Client: An isoleucine on one of the target's helices meets both a phenylalanine and a tryptophan from my nanobody's framework. The target is a DUF3850 domain-containing protein from Rosenbergiella.

Target sequence: MAVIHELKINPEYFVEVKDGRKKAELRKADREFLRGDYLLLREWNGYRFDRQLPVKVTHILPVRDFIPGGDDWVIMSFRMVTLDDISEIISAKVNDAGESL

Starting nanobody: EVQLQASGGGFVQPGGSLRLSCAASGAIRNPFLHGWFRQAPGKEREFVSAITTGGGGLHYYADSVKGRFTISRDNSKNTVYLQMNSLRAEDTATYYCAWTPYDSRGRLLDYWGQGTQVTVSS

The predicted pose of the binder on its target:
């Protein structure tokens, strides 16, 4: 079952994700991140949260495989949430409640 | 316990407009997505529109309604609206609102309102 993870993001990087130029995040894996999970990127300006943007994780690269000292770090590739993703989320929950399809 | 009350359906001629409302009540934590889905008799449920929570919320529309429907949210009333303009016969369906919050572990939860009927016919 896919989950959603809240992540703070700097306004400069938020804009880059929103505009489609930034498609990856380097993060300390303080929880289990999985392919297919969602990230809710919450714009933090140092005083308060502002905008939010959901993205779907498409790939996870463990940093330790490439860099000494990277044991706790991952690079997550992601894409913007689509209409199909939204429909799938709702459909999957209906199926989990014992309804068809 | 979250409860959703959908309203605003009715009978309208082609080209007309309706405004659907979906009010959420109860303990609401970590809201993520409010959405509208519809189901016509003999058809599968289909996505209509959704809005994310938080400042500057993003709006999503099915291609079939884009430009004709507008989703909005009133945070003070915890209510989501679907303004439906230029209605067509193929928009006839039962419209359901959904609320998808998440728990402390990030698991997506799903609450559905009762459907409200929209009928577009001459």
């Amino acid at each position: 079952m896919a989950v959603i993870h809240e992540l703070k993001i700097n306004p400069e990087y938020f804009v880059e994700v929103k505009d489609g130029r930034k498609k990856a995040e380097l993060r300390k894996a303080d929880r289990e991140f999985l392919r297919g999970d969602y990230l809710l990127l919450r714009e933090w300006n140092g005083y308060r949260f502002d905008r939010q943007l959901p993205v779907k994780v498409t790939h996870i690269l463990p940093v330790r495989d490439f860099i000494p000292g990277g044991d706790d770090w991952v690079i997550m590739s992601f894409r913007m949430v689509t209409l199909d993703d939204i429909s799938e989320i709702i459909s999957a929950k209906v199926n989990d409640a014992g309804e068809s399809l | 316990e979250v409860q959703l009350q959908a309203s605003g359906g009715g009978f309208v001629q082609p080209g007309g407009s309706l405004r659907l409302s979906c009010a959420a009540s109860g303990a609401i934590r970590n809201p993520f997505l409010h959405g509208w889905f519809r189901q016509a008799p003999g058809k599968e449920r289909e996505f209509v529109s959704a809005i994310t929570t938080g400042g500057g919320g993003l709006h999503y529309y099915a291609d079939s309604v884009k430009g004709r429907f507008t989703i909005s949210r009133d945070n003070s009333k915890n209510t989501v609206y679907l303004q439906m303009n230029s209605l067509r016969a193929e928009d006839t369906a039962t419209y359901y609102c959904a609320w998808t919050p998440y728990d402390s572990r990030g698991r997506l939860l799903d609450y559905w309102g009762q459907g409200t009927q929209v009928t577009v016919s001459s």

Consultant: That is target I90, numbering sequentially along each chain, nanobody included. The site also takes in strand residues such as target I4, L40 and Q52. Every structure and binding outcome here is a computed prediction, not a measurement.

Client: Each change is to the nanobody, and the baseline is the best design so far. D110 in CDR3 rests against target K93. Which way does D110N move binding?

Consultant: Upward in the prediction, so this becomes the baseline. N110 touches target I90 and hydrogen-bonds to the backbone of I89. An amide can donate to backbone carbonyls, as aspartate cannot, which probably explains the gain.

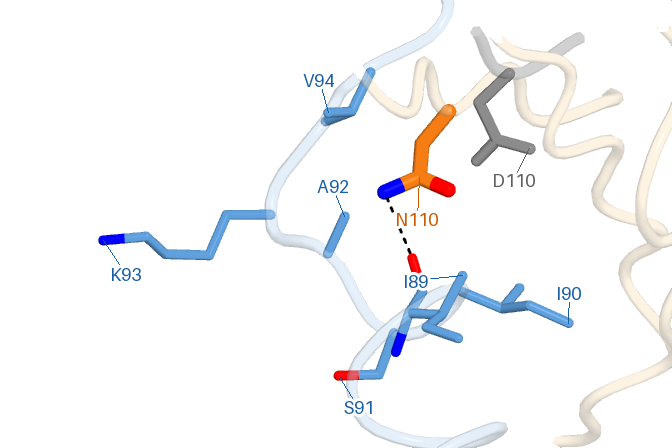
D110N beside target I89, I90 and K93, with the old side chain gray, the new one orange and target residues blue. In every panel, a dashed line is a polar contact in that particular model; only those that persist from model to model count as bonds in the text.

Client: T53 in CDR2 hydrogen-bonds to target Q52 through both backbone and side chain. True or false: T53G would cost some binding.

Consultant: True, predicted binding drops, and the baseline stays. Glycine keeps only the backbone bond. Losing the hydroxyl may matter in this setting, despite added helix contacts elsewhere.

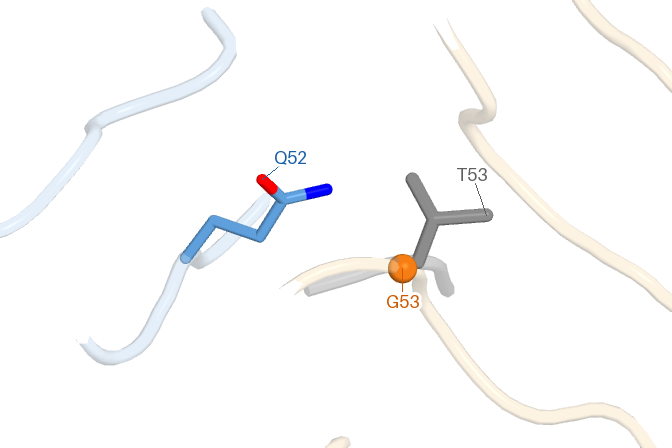
T53G beside target Q52.

Client: N30 in CDR1 grazes target E6, and L108 in CDR3 lies against target I4, Y38 and I89. Does N30R/L108P bring stronger binding?

Consultant: No, predicted binding roughly matches the baseline, which stands. R30 finds no lasting partner, and P108 keeps only target I89. N110 loses its bond to that residue while F32 gains contact with it, so gains and losses may cancel.

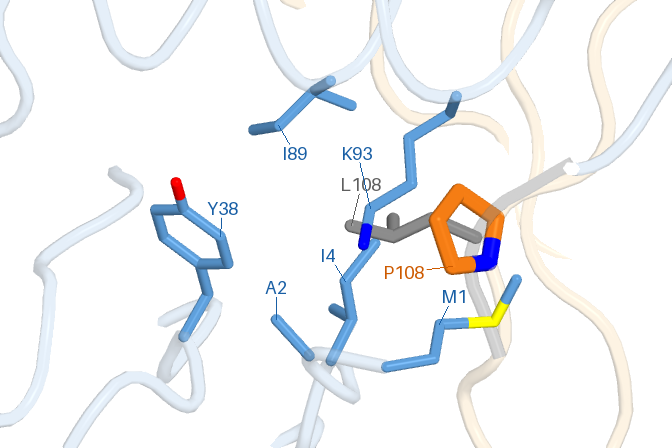
L108P with target I4, Y38 and I89.

Client: F32 in CDR1 covers target I4, L40 and P54, and T100 in CDR3 touches target I89. Does F32D/T100S do anything to binding?

Consultant: Yes, it is predicted to weaken it, so neither change is kept. S100 reaches target I90 and bonds to the I89 backbone, but D32 only brushes target Q52. Trading a ring on a hydrophobic patch for a charge is the likelier cause, though the changes come together.

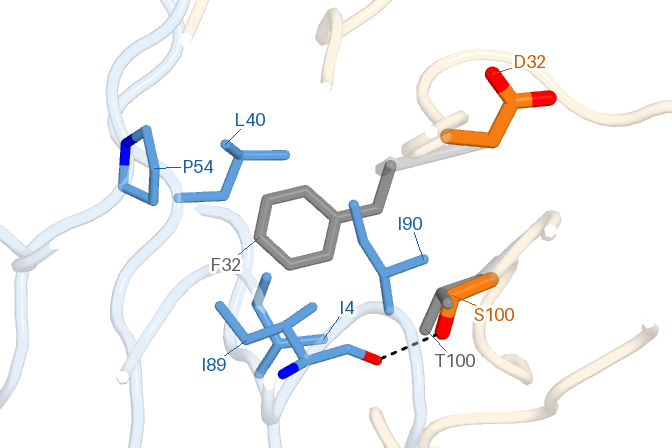
F32D/T100S with target I4, L40, P54, I89 and I90.

Client: L33 in CDR1 touches target I86 and I89, T100 touches I89, and L108 touches I4, Y38 and I89. Is L33A/T100V/L108P a stronger binder or a weaker one?

Consultant: A stronger one, as modelled, and all three changes carry forward. A33 and V100 meet target I90, P108 meets M1 and I89, and F32 extends to target Y38 and I89. Compact nonpolar side chains may let the helix settle better, but no single change can claim the credit.

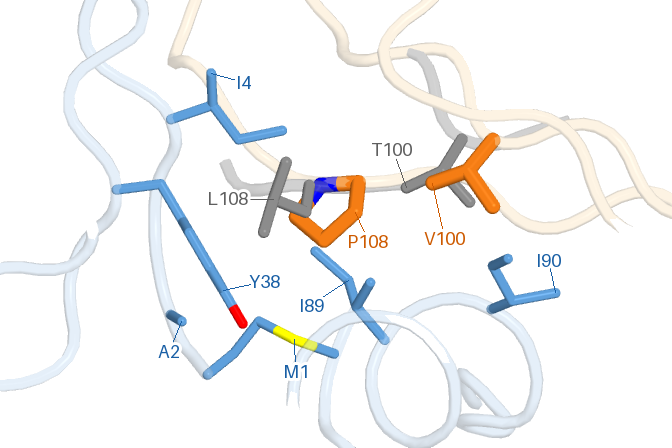
L108P and T100V with target M1, I4, Y38, I89 and I90.

Client: F32 now covers target I4, Y38, P54 and I89. In CDR2, G55 makes a backbone bond with target Q52, and L58 touches target L53 and M80. Is binding lower or higher after F32M/G55Y/L58F?

Consultant: Far lower in the prediction, so the baseline holds. M32 keeps the same partners, Y55 keeps the bond and adds target D50 and R51, and F58 loses target M80. Those contacts hardly explain so large a fall.

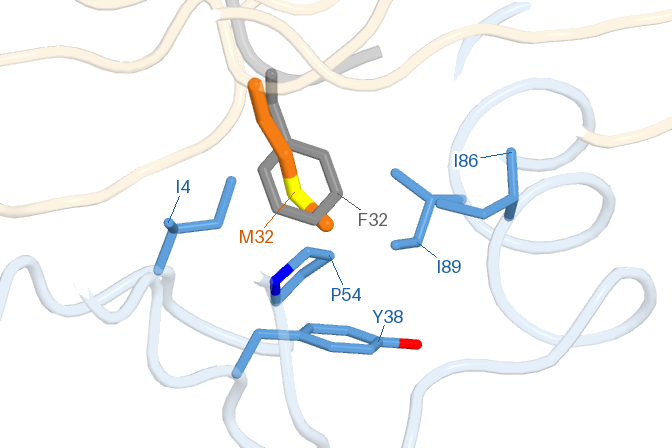
F32M with target I4, Y38, P54 and I89.

Client: G35 in CDR1 just reaches target I90, and N110 bonds to the target backbone at I89 and I90. In which direction does G35D/N110D shift binding?

Consultant: Sharply downward, by prediction, and the variant is dropped. D35 presses on target I90, while D110 gives up both bonds and returns to target K93. This undoes the earlier gain and puts a charge against a hydrophobic side chain, and both probably hurt.

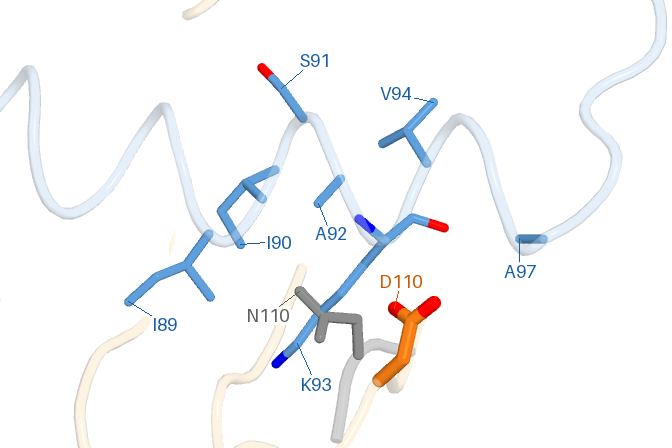
N110D with target I89, I90 and K93.

Client: T53 still bonds to target Q52 through backbone and side chain, and P101 in CDR3 has no regular partner. True or false: T53G/P101L would lose binding.

Consultant: False, it gains predicted binding and becomes the baseline. G53 keeps the backbone bond, and L101 makes no stable target contact. In CDR1, N30 and P31 now bond to target Q52, and R29 forms a salt bridge with target E6. The loops may have rearranged. Since T53G alone fared worse earlier, either P101L or the intervening changes seem to matter.

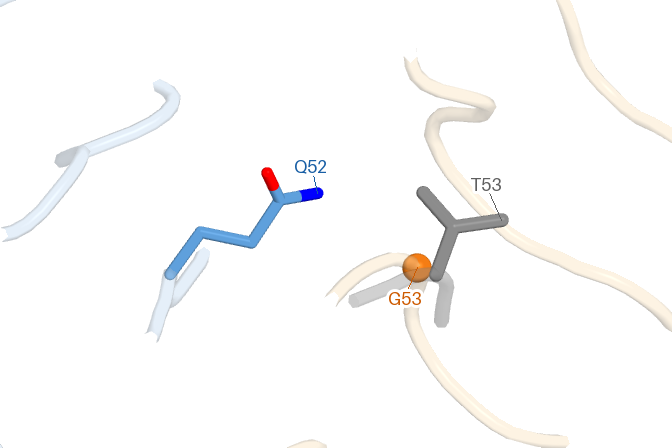
T53G next to target Q52.

Client: F32 covers target I4, Y38, L40, P54 and I89, while G56 in CDR2 skims target K18, R51 and Q52. Does F32N/G56V strengthen binding?

Consultant: No, predicted binding is much weaker, and the baseline remains. The variant has no reliably modelled position on the target, so new contacts cannot be read. A small polar group may suit the hydrophobic patch poorly, or valine may strain the glycine-rich loop.

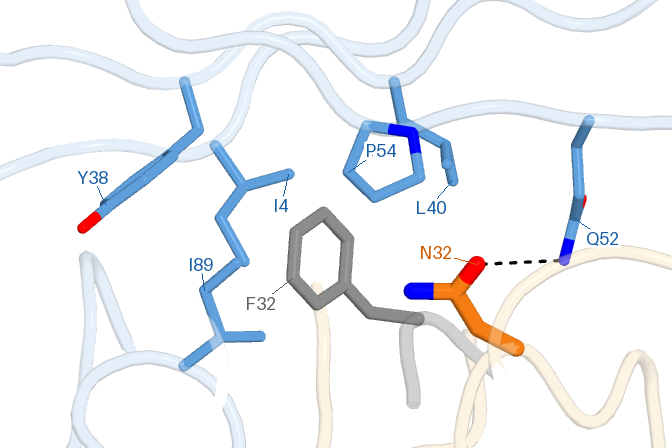
F32N with target I4, Y38, L40, P54 and I89.

Client: V100 sits against target I89 and I90, and N110 bonds to their backbone. Does V100W/N110W affect binding at all?

Consultant: Yes, it greatly weakens predicted binding and is set aside. W100 spreads across target I4, Y38, I86 and I89, while F32 loses I89. W110 touches target I90 and K93 without the backbone bonds. Crowding and lost hydrogen bonds plausibly outweigh the added surface.

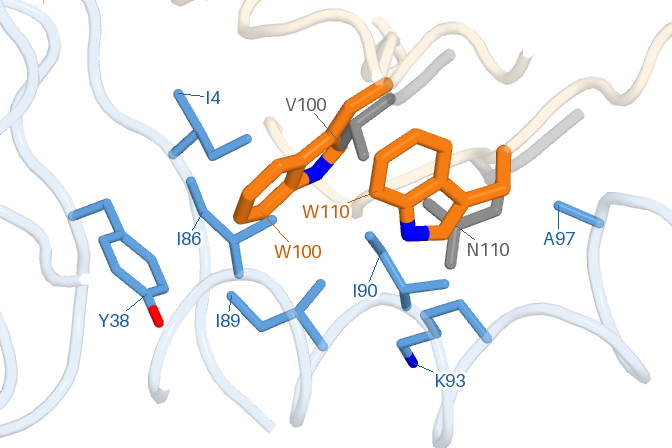
N110W and V100W with target I4, Y38, I86, I89, I90 and K93.

Client: G35 grazes target I90, G53 has its backbone bond to target Q52, and R107 in CDR3 touches target M1. Which describes G35E/G53V/R107Y better, stronger or weaker?

Consultant: Weaker, as computed, so the baseline stays. E35 lies against target I90, V53 loses the bond, and Y107 shifts to target V3. CDR1's links to target E6 and Q52 also vanish. Those losses, or another acid beside the isoleucine, could be responsible.

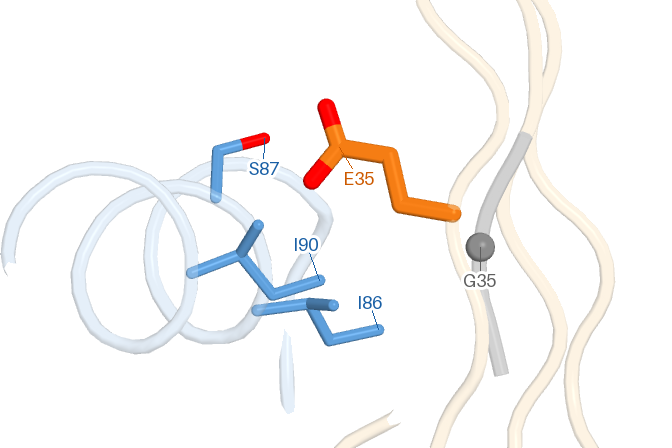
G35E with target I86, S87 and I90.

Client: Neither H34 in CDR1 nor G57 in CDR2 makes a consistent target contact. Does H34M/G57A leave binding lower or higher?

Consultant: Higher in the prediction, and both changes join the baseline. M34 scarcely reaches target I90, A57 has no steady partner, and P31 loses its bond to target Q52. The contacts don't explain the gain; better support for the loops is one guess.

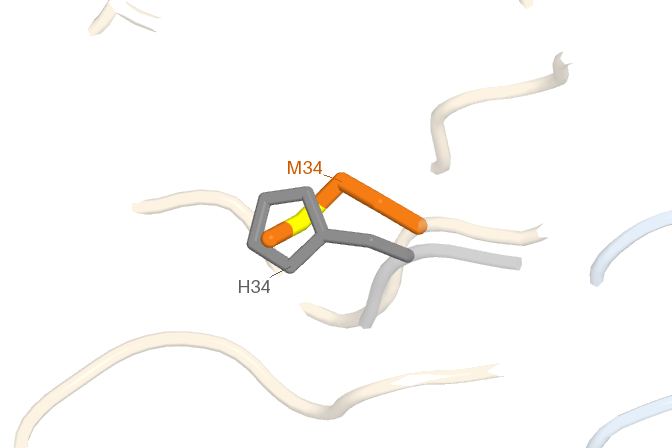
H34M, with no target residue close enough to draw.

Client: G55 has its backbone bond with target Q52, and P108 touches target M1 and A2. Which way does binding go with G55R/P108R?

Consultant: Neither way to speak of, as modelled, and the baseline stands. R55 keeps the bond, touches target R51 and forms a salt bridge with target D50. R108 meets target I4 and I89 and bonds to target S100. The cost of immobilizing long, charged side chains may offset those contacts.

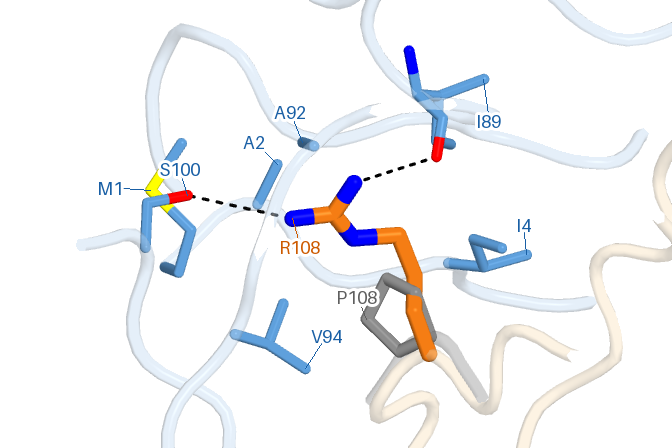
P108R with target M1, A2, I4, I89 and S100.

Client: N30 bonds to target Q52, and F32 covers target I4, Y38, L40, P54 and I89. True or false: N30G/F32Y would give up some binding.

Consultant: True, predicted binding falls, so neither is kept. G30 loses the bond, and Y32 loses target Y38. The added hydroxyl may fit this hydrophobic patch poorly, although its effect is not isolated.

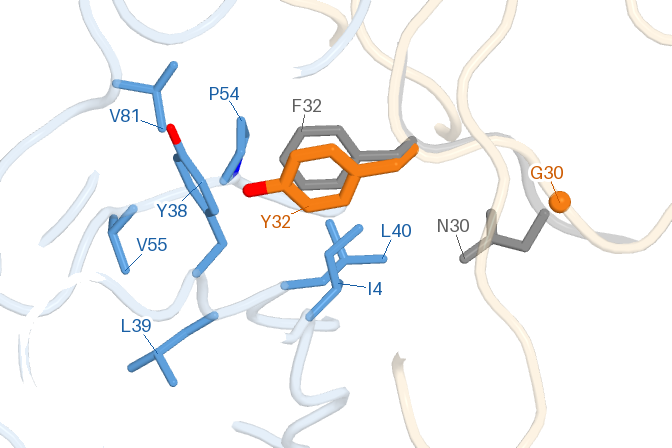
F32Y and N30G with target I4, Y38, L40 and P54.

Client: D103 in CDR3 has no lasting target contact. Does D103N produce stronger binding?

Consultant: No, expected binding is about equal, and the baseline is unchanged. N103 bonds to target E99 and touches target L101, while nanobody R107 forms a salt bridge with the same glutamate. These partners lie at the target's chain end, which may be too mobile to offer much.

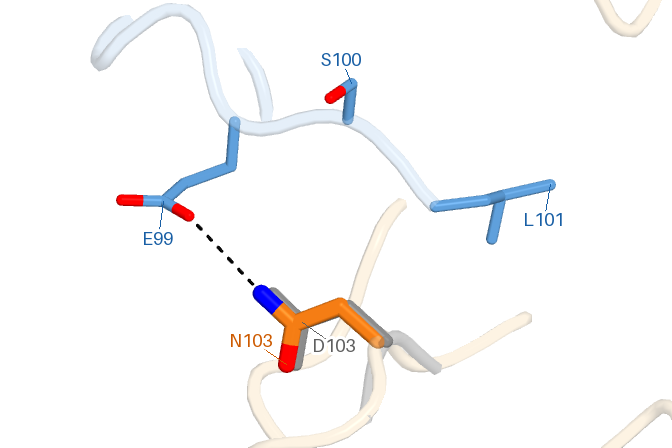
D103N with target E99, S100 and L101.

Client: G55 bonds to the backbone of target Q52, and A98 in CDR3 brushes target I90. Does G55D/A98R make any difference?

Consultant: Yes, it weakens predicted binding and is not adopted. R98 bonds to the target backbone at I90, S91 and A92 and pairs with target D96, but N110 loses its bond to I90. D55 keeps its backbone bond yet sits near target D50. Charge repulsion and competition with N110 are both plausible costs.

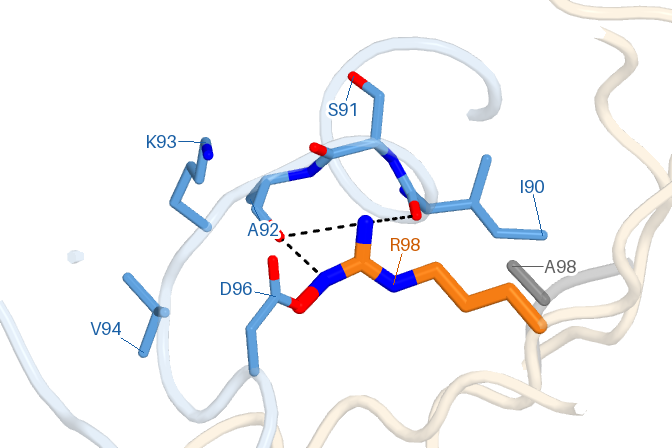
A98R with target I90, S91, A92 and D96.

Client: R29 pairs with target E6 but lies near the like-charged target R42, and N30 bonds to target Q52. Is R29S/N30R stronger or weaker?

Consultant: Neither; it is predicted to bind about equally, so the baseline stays. S29 has no regular partner, and R30 only skims target E6. The lost links appear dispensable, perhaps because the repulsion goes with them.

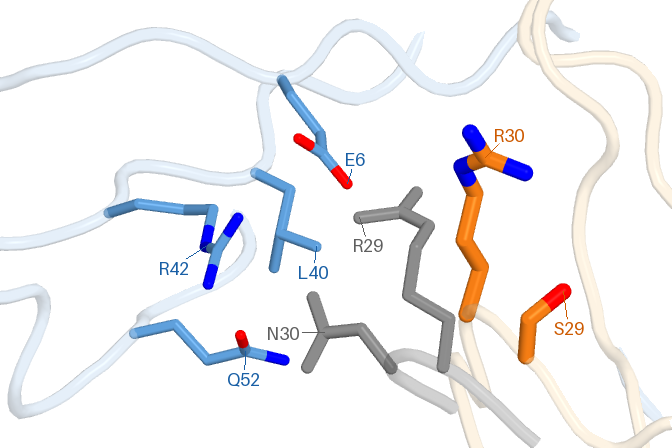
N30R and R29S with target E6, R42 and Q52.

Client: F32 covers its hydrophobic patch, G54 in CDR2 grazes target Q52, and R105 in CDR3 grazes target V3. Is binding lower or higher with F32Y/G54P/R105Y?

Consultant: Much lower, by prediction, and the variant is discarded. Y32 keeps the same partners, and Y105 still only skims target V3. Nanobody P54 rests against target Q52, but G53 loses its bond there and R29 loses its salt bridge. Proline may distort CDR2, though the tyrosines could contribute.

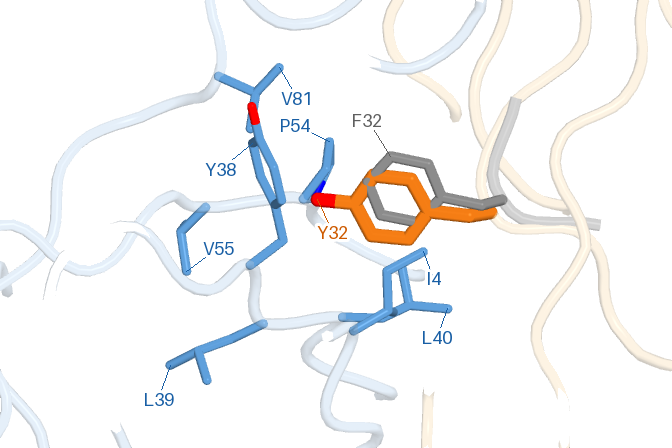
F32Y with target I4, Y38, L40 and P54.

Client: Which design is best overall?

Consultant: The one carrying L33A/H34M/T53G/G57A/T100V/P101L/L108P/D110N. It is predicted to bind far better than the starting nanobody, with a confidently modelled interface.

Final sequence: EVQLQASGGGFVQPGGSLRLSCAASGAIRNPFAMGWFRQAPGKEREFVSAITGGGGALHYYADSVKGRFTISRDNSKNTVYLQMNSLRAEDTATYYCAWVLYDSRGRPLNYWGQGTQVTVSS

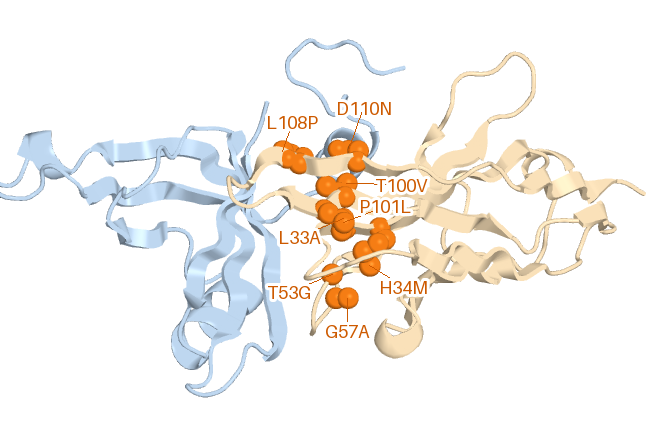
The whole final complex, with the target pale blue, the nanobody pale orange and side chains that differ from the start as orange spheres.

Client: What does this target want from a binder?

Consultant: The predictions favor hydrophobic cover for the target helix from L83 to I90, supplied by framework F37, F47 and Y60 and compact A33 and V100. They favor an amide at nanobody 110, bonding to the target backbone at I89 and I90.

They also favor phenylalanine at nanobody 32, over target I4, Y38, L40, P54 and I89. Every variant replacing it fares worse, though always alongside other changes. Nanobody G53 and G55 hold target Q52 through backbone bonds, while G106 bonds to target I4 and Y102 to target E6. Those last two are never varied.

On the same paired evidence, the predictions argue against acids at nanobody 35 or near target D50, tryptophans at nanobody 100 and 110, and valine or proline in CDR2's glycine run. Extra salt bridges at the rim bring no predicted gain by themselves.